Scientist: The target is a bacterial DUF4177 domain-containing protein: MGANAMQLLEECIERLRKDRLTEAHLRDLGSVIMTDNAKQQHLLYLQTATTAVTSEVIGMLMVKDGAVSDGPFDYADWPYKTVLDAINEGWRVIRFPVQLPVGHTQDTHITCEFILEKWE

The starting design is an 81-residue minibinder: MRLIEVYQIREIDDMLTLEAIVEKDGKDYLIFAKARLNEKGEVEVVVRVLDDGKIWDLKIENKSDLEEFVKIFAEALRLSQ

Modelled complex:
């Protein structure tokens, strides 16, 4: 339950205690709850050269608004230069790349992948 | 230039995106390439190369190089069947 819905609930409780709670107050609370529950998960896949969140982003794929998209054709127009930039824009990392021992399985032709989510 | 391995090829909104290893002049490169048609129906290709931890972005303007990349994309699409 979001912070707005919790505030309205507390206001409804206060009005109930004062015998001033109305149907309109409850319908307003219900509307906010339904809007909050309508938030959708967005996914962002970012490929990087290293496991560090400050490593430069080299690939992206976004799942948002029921659609899958690649980054813009022009790399200069990409929204995030690092994973940290995406984190600072409200994305939460839900999967970090696996860190592998040097010299055993590392291949210079393999990139690291972060998966991030945002609910809006 | 020679396609070594395809990691992924996808088409979204009339733009192809390819993650692959290509060989050129005896060296393998990890590339991230995008291809689309411009308003005149001409192929545009941009390539991001990861080499030794550095990223290089290239717009492919040479006609011969464009033809090579078109062949690379076509082969990658065929292999993804």
């Amino acid at each position: 339950m979001g912070a707005n819905a919790m505030q309205l609930l507390e206001e409804c409780i206060e009005r109930l205690r004062k015998d001033r709670l109305t149907e309109a107050h409850l319908r307003d609370l219900g509307s906010v709850i339904m809007t909050d529950n309508a938030k959708q998960q967005h996914l962002l896949y970012l490929q990087t050269a290293t496991t560090a969140v400050t490593s430069e982003v080299i690939g992206m794929l976004m799942v948002k608004d029921g659609a899958v998209s690649d980054g813009p054709f022009d790399y200069a127009d990409w929204p995030y230069k690092t994973v940290l930039d995406a984190i600072n824009e409200g994305w939460r990392v839900i999967r970090f790349p696996v860190q592998l021992p040097v010299g055993h399985t590392q291949d210079t032709h393999i990139t690291c992948e972060f998966i991030l989510e945002k609910w809006e | 230039m020679r396609l070594i391995e395809v990691y992924q090829i996808r088409e979204i909104d009339d733009m192809l995106t390819l993650e692959a290893i290509v060989e050129k002049d005896g060296k393998d490169y990890l590339i991230f390439a995008k291809a689309r048609l411009n308003e005149k129906g001409e192929v545009e290709v941009v390539v991001r190369v990861l080499d030794d931890g550095k990223i290089w972005d290239l717009k492919i303007e040479n006609k011969s190089d464009l033809e090579e990349f078109v062949k690379i994309f076509a082969e990658a699409l065929r292999l993804s069947q």

How does it sit?

Colleague: Every structure here is a model, and every binding outcome a prediction drawn from it. The binder lays five strands against the target. Its R10 forms a salt bridge with target D70, while its K34 hydrogen-bonds to the backbone of target G71 and lies against F73, Y75 and W78. Binder M15, R36, E44 and V46 also surround target F73. Elsewhere, binder F32 rests on target I58 and T111, and binder Y7, I21 and L30 meet target H109. This design is our first baseline.

Scientist: What does the binder change K34->D do in the first round?

Colleague: It makes a far poorer predicted binder, so the baseline stays. Lysine reaches from strand 3 to the target's G71 backbone and aromatic rings. The short aspartate keeps only F73 and puts a negative charge near target D70. Repulsion and lost reach probably both matter.

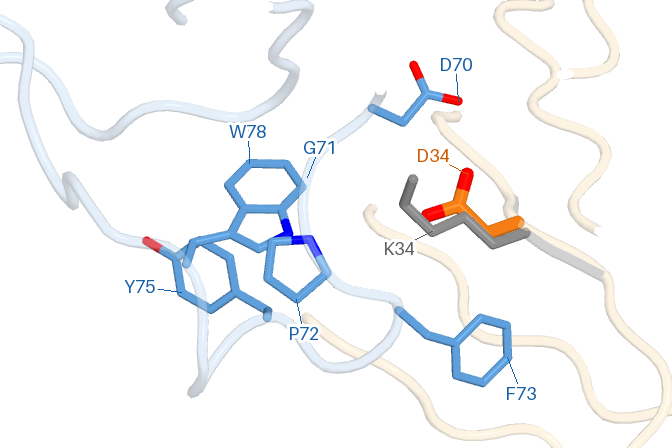
K34->D near target D70, G71, F73, Y75 and W78, with the old side chain gray, the new one orange and target residues blue. Only one of the repeated predictions is pictured each time, with dashes for its possible hydrogen bonds; a bond that most other predictions lack is treated as absent in the text.

Scientist: And R36->T, along the same strand?

Colleague: Predicted binding is unchanged, and the change is dropped. Threonine touches target F73 as arginine does, suggesting that this contact needs neither length nor charge.

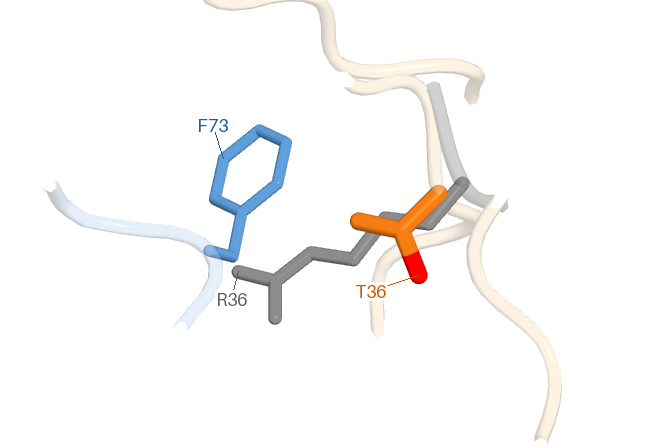
R36->T beside target F73.

Scientist: What about M15->I together with K34->R?

Colleague: The calculation has no clear preference, so neither is kept. On strand 2, isoleucine takes over methionine's contact with target F73. Arginine preserves the positive charge and hydrogen-bonds along the target backbone from D70 to F73, but gives up W78.

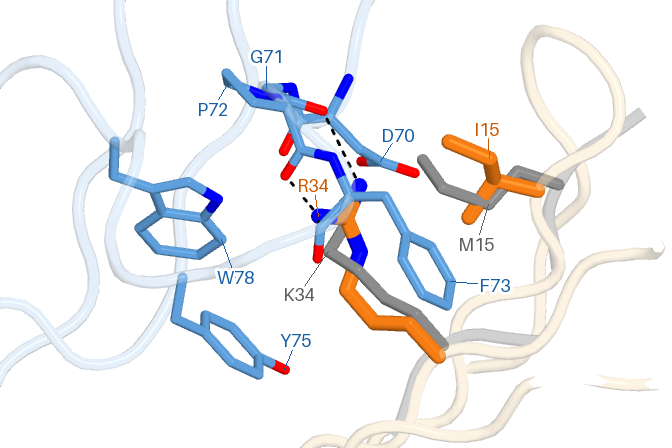
M15->I and K34->R with target D70 through F73, Y75 and W78.

Scientist: Suppose the change is M15->R.

Colleague: It performs about the same in silico and is set aside. Arginine keeps the contact with target F73, bonds to the G71 backbone and forms a salt bridge with D70. However, binder R10 loses its own bridge to D70, so this looks like an exchange of partners.

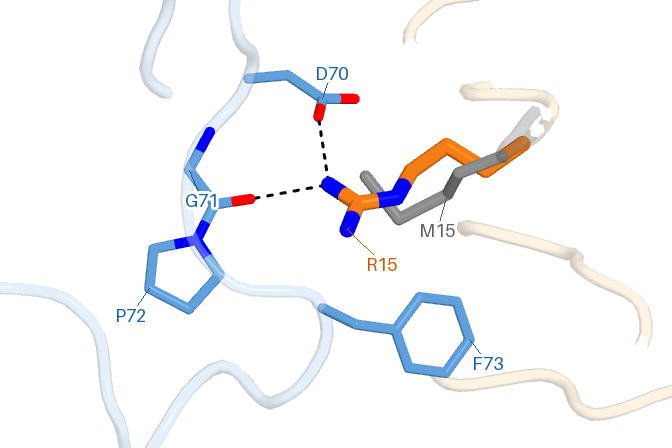
M15->R with target D70, G71, P72 and F73.

Scientist: How does R36->K fare?

Colleague: Predicted binding holds steady, and arginine stays. Either long, positive side chain rests against target F73.

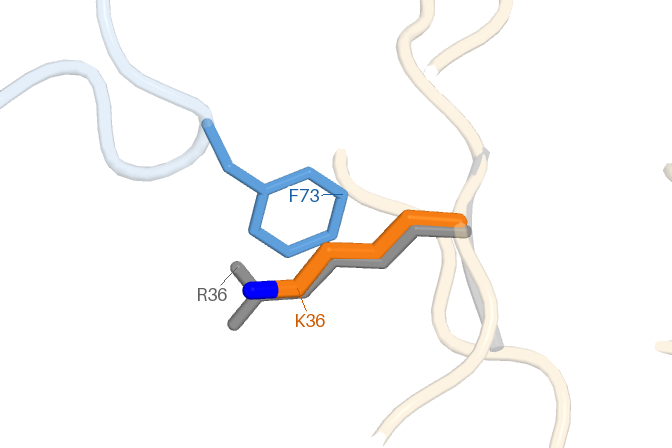
R36->K next to target F73.

Scientist: What happens with L30->N, on strand 3?

Colleague: It is neither favored nor disfavored by the calculation, so leucine remains. Leucine lies against target H109, whereas the polar asparagine only grazes T108 through T111, and binder F32 slips off target T111. Those contacts seem dispensable here.

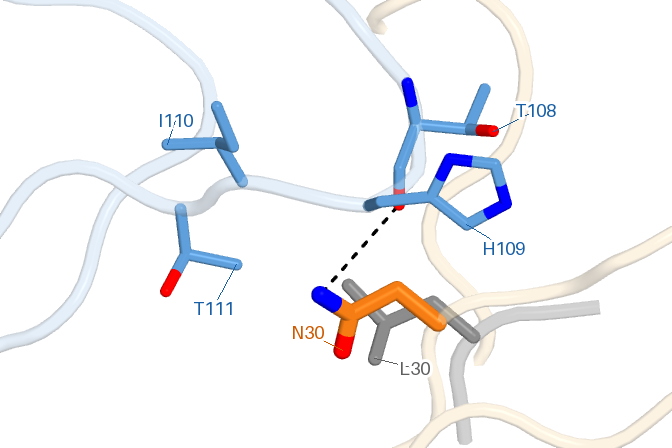
L30->N near target T108, H109, I110 and T111.

Scientist: And E61->K, in a binder loop?

Colleague: No difference is predicted, and the baseline stands. Neither side chain has a lasting contact with the target, which may be why the charge reversal is tolerated.

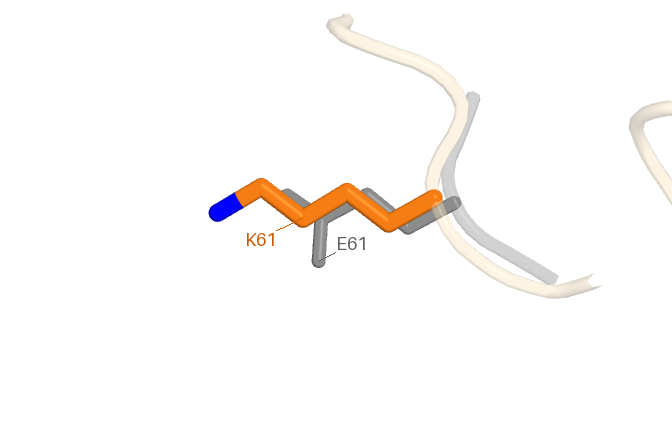
E61->K, with no target residue close enough to be drawn.

Scientist: This round pairs I12->V with D57->L.

Colleague: Predicted binding stays level, so both are dropped. On strand 1, valine retains isoleucine's contacts with target V68 and S69 and adds D70. On strand 5, leucine touches target Y75 as aspartate does. Binder K34 gains a salt bridge to target D70, but binder F32, K34 and V46 lose contacts with Y75, perhaps cancelling the gain.

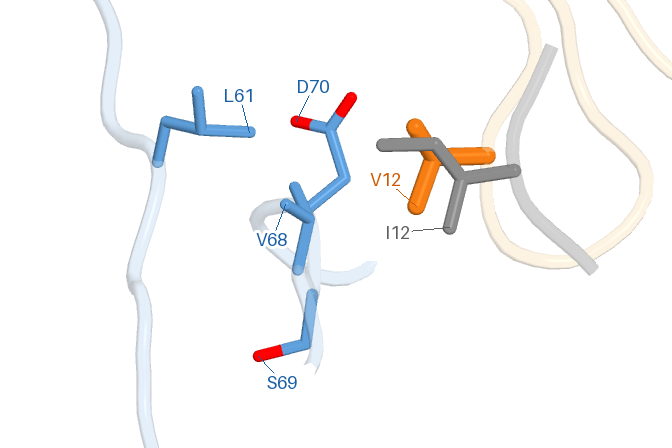
I12->V with target L61, V68, S69 and D70.

Scientist: What does D57->N do?

Colleague: It is predicted to strengthen binding, and becomes the baseline. Aspartate sits against target Y75, while asparagine merely brushes Y75 and E56, and binder I55 picks up target A49. Removing a negative charge near target E56 could help, but the leucine variant also removes it without a gain, albeit alongside another change. The explanation is uncertain.

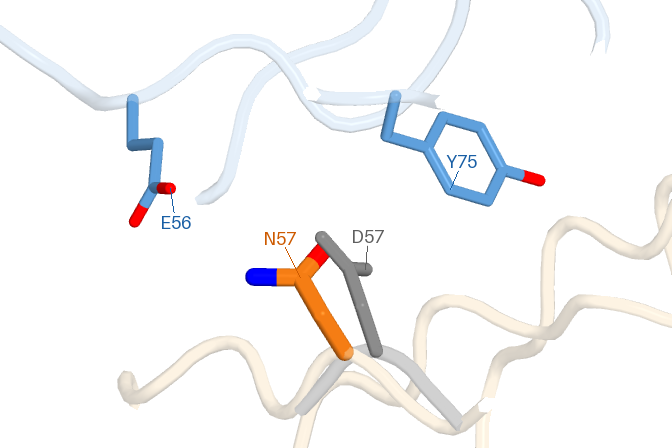
D57->N near target E56 and Y75.

Scientist: How about A33->F with E44->L?

Colleague: The pair underperforms in silico and is discarded. Position 33, on strand 3, has no stable target contact with either residue. On strand 4, leucine meets target F73 as glutamate does. Binder R10 and K34 lose hydrogen bonds to the target backbone at M60 and G71, though K34 gains a bridge to D70. The bulky phenylalanine might disturb the sheet, but neither change can be singled out.

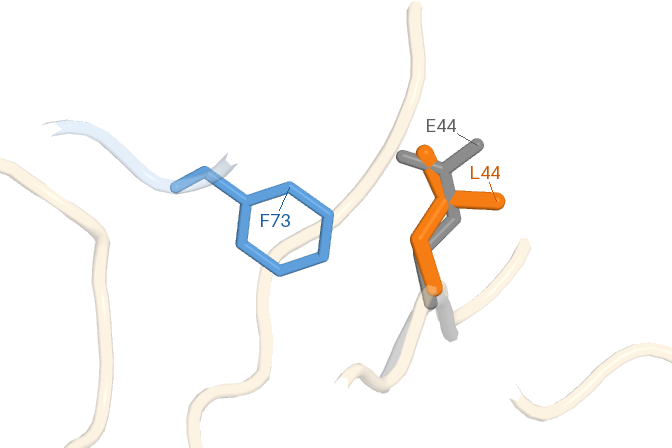
E44->L beside target F73.

Scientist: And E19->V with L50->I?

Colleague: Predicted binding is much the same, so neither is adopted. On strand 2, glutamate only skims target Q47 and T111, and valine makes no regular contact. On strand 4, position 50 trades target A49 for I58, one hydrophobic partner for another.

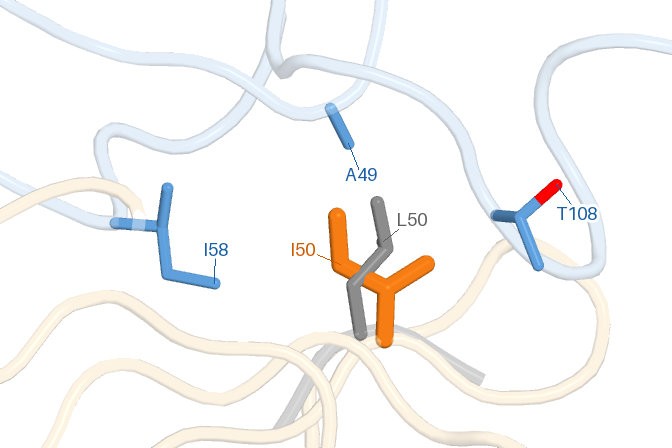
L50->I with target A49, I58 and T108.

Scientist: What comes of L30->H plus K59->E?

Colleague: This is a better predicted binder, and the baseline takes both changes. Position 30 moves from target T111, where leucine sits by now, to H109, and loop position 59 stays clear of the target. Binder Q8 and E19 gain hydrogen bonds to target Q47, while binder R48 loses one to the target's V57 backbone. Histidine's ring may suit the target histidine, but the credit belongs to the pair.

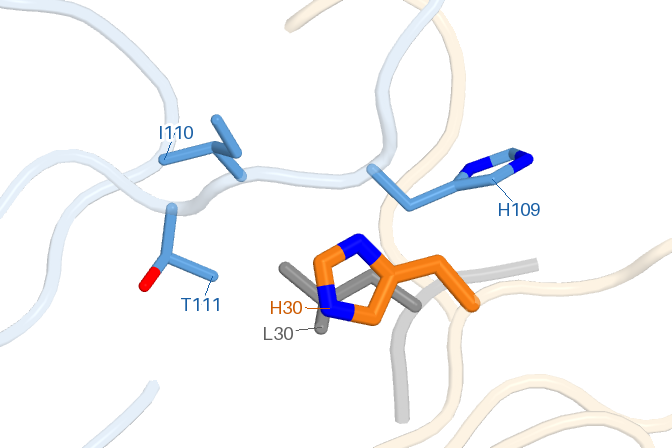
L30->H with target H109, I110 and T111.

Scientist: How does R36->K do on this baseline?

Colleague: Again predicted binding is unchanged, and we keep arginine. Lysine preserves the contact with target F73.

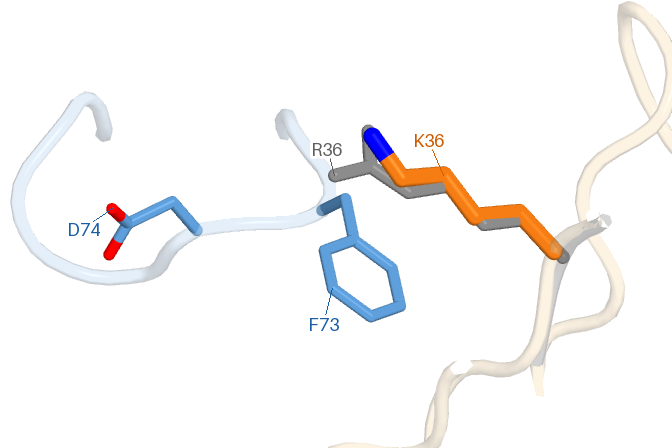
R36->K near target F73 and D74.

Scientist: And K34->R combined with R36->K?

Colleague: The calculation rates it about equal, so the baseline holds. Position 36 stays on target F73. At 34, lysine's salt bridge to target D70 and bond to G71 give way to arginine's backbone hydrogen bonds with D70, G71 and P72. Binder R10 loses its bond to target M60, possibly offsetting them.

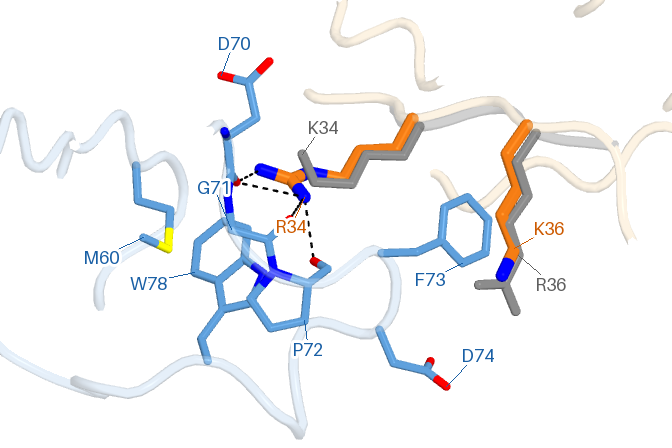
K34->R and R36->K with target M60, D70 through D74, and W78.

Scientist: What about K34->R alone?

Colleague: Predicted binding is no different, and lysine stays. Arginine makes the same backbone bonds and also touches target Y75, while binder R10 again lets go of target M60. Either long, positive residue appears to serve.

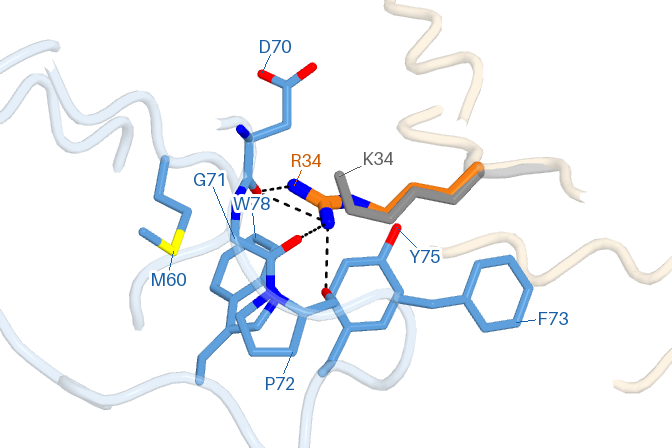
K34->R with target M60, D70 through F73, Y75 and W78.

Scientist: And K34->R with N57->D?

Colleague: It matches the baseline in silico and is not carried forward. Arginine bonds to the target backbone as before, and neither residue at 57 holds a target contact. Binder E19 gains a hydrogen bond to target T111, while binder Q8 and R10 lose theirs to target Q47 and M60.

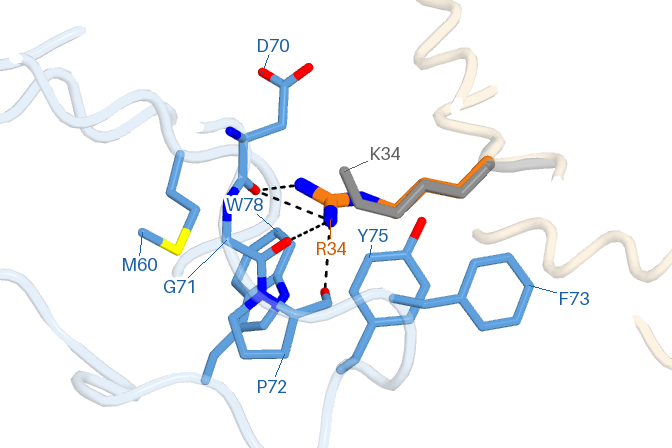
K34->R amid target M60, D70 through F73, Y75 and W78.

Scientist: What does R10->L do, on strand 1?

Colleague: Predicted binding is reduced, so arginine remains. It bridges to target D70, bonds to the M60 backbone and lies along L61. Leucine can make neither polar interaction and hardly reaches L61, and binder Q8 loses target Q47. The site seems to need reach and charge.

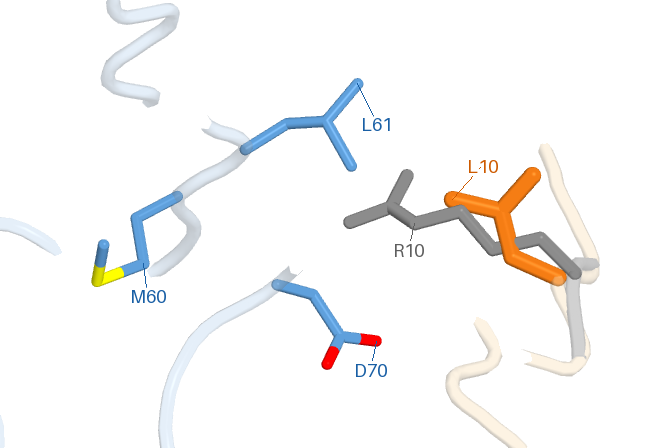
R10->L with target M60, L61 and D70.

Scientist: And N57->D by itself?

Colleague: The calculation finds no clear difference, and asparagine stays. Neither side chain is in regular contact with the target now. Since the reversal has no evident cost, the earlier gain may depend on its surroundings.

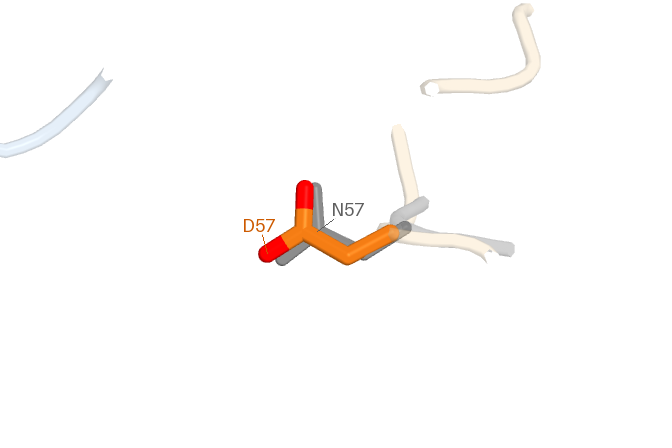
N57->D, with no target residue near enough to be drawn.

Scientist: How does L50->F fare?

Colleague: It is predicted to weaken binding and is dropped. Leucine touches target A49, and phenylalanine adds I58 and T111. Yet binder Y7 loses its hydrogen bond to the target's H109 backbone, and binder Q8 its bond to target Q47. The larger ring may push those partners apart.

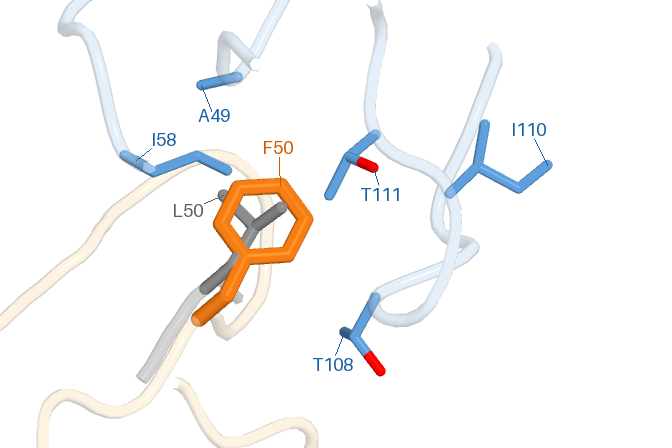
L50->F with target A49, I58, T108, I110 and T111.

Scientist: So which design is best overall?

Colleague: The one carrying D57->N, L30->H and K59->E. It is a far better predicted binder than the start, with a confidently modelled interface. Its sequence is: MRLIEVYQIREIDDMLTLEAIVEKDGKDYHIFAKARLNEKGEVEVVVRVLDDGKIWNLEIENKSDLEEFVKIFAEALRLSQ

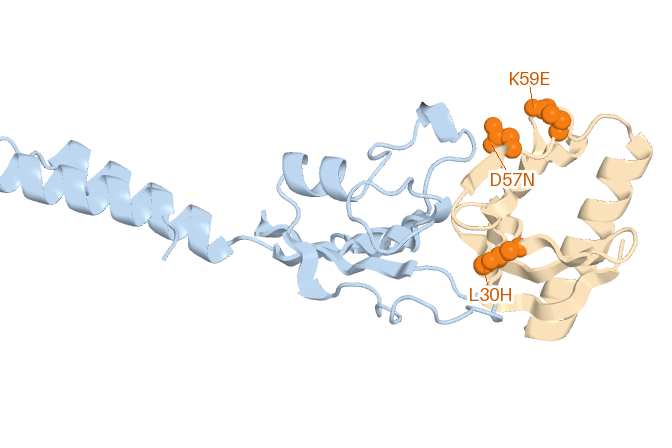
The whole final complex, with the target pale blue, the binder pale orange and the side chains that differ from the start as orange spheres.

Scientist: What does this target want from a binder?

Colleague: The predictions favor long, positive side chains around target D70 and the nearby backbone: arginine at binder position 10, and lysine or arginine at 34. Target F73 accepts varied neighbors at binder positions 15 and 36. Binder F32, L50 and I55 cover the hydrophobic patch around target A49 and I58, with leucine or isoleucine tolerated at 50.

The favored design also has hydrogen bonds from binder Y7 to the target's H109 backbone and from binder Q8 and E19 to target Q47. Binder H30 and E59 are supported only as a pair, and N57 only in the setting where it first appears. The calculations argue against aspartate at 34, leucine at 10, phenylalanine at 50, and A33->F combined with E44->L. Extra contacts alone bring no assured predicted gain, especially when they displace existing hydrogen bonds.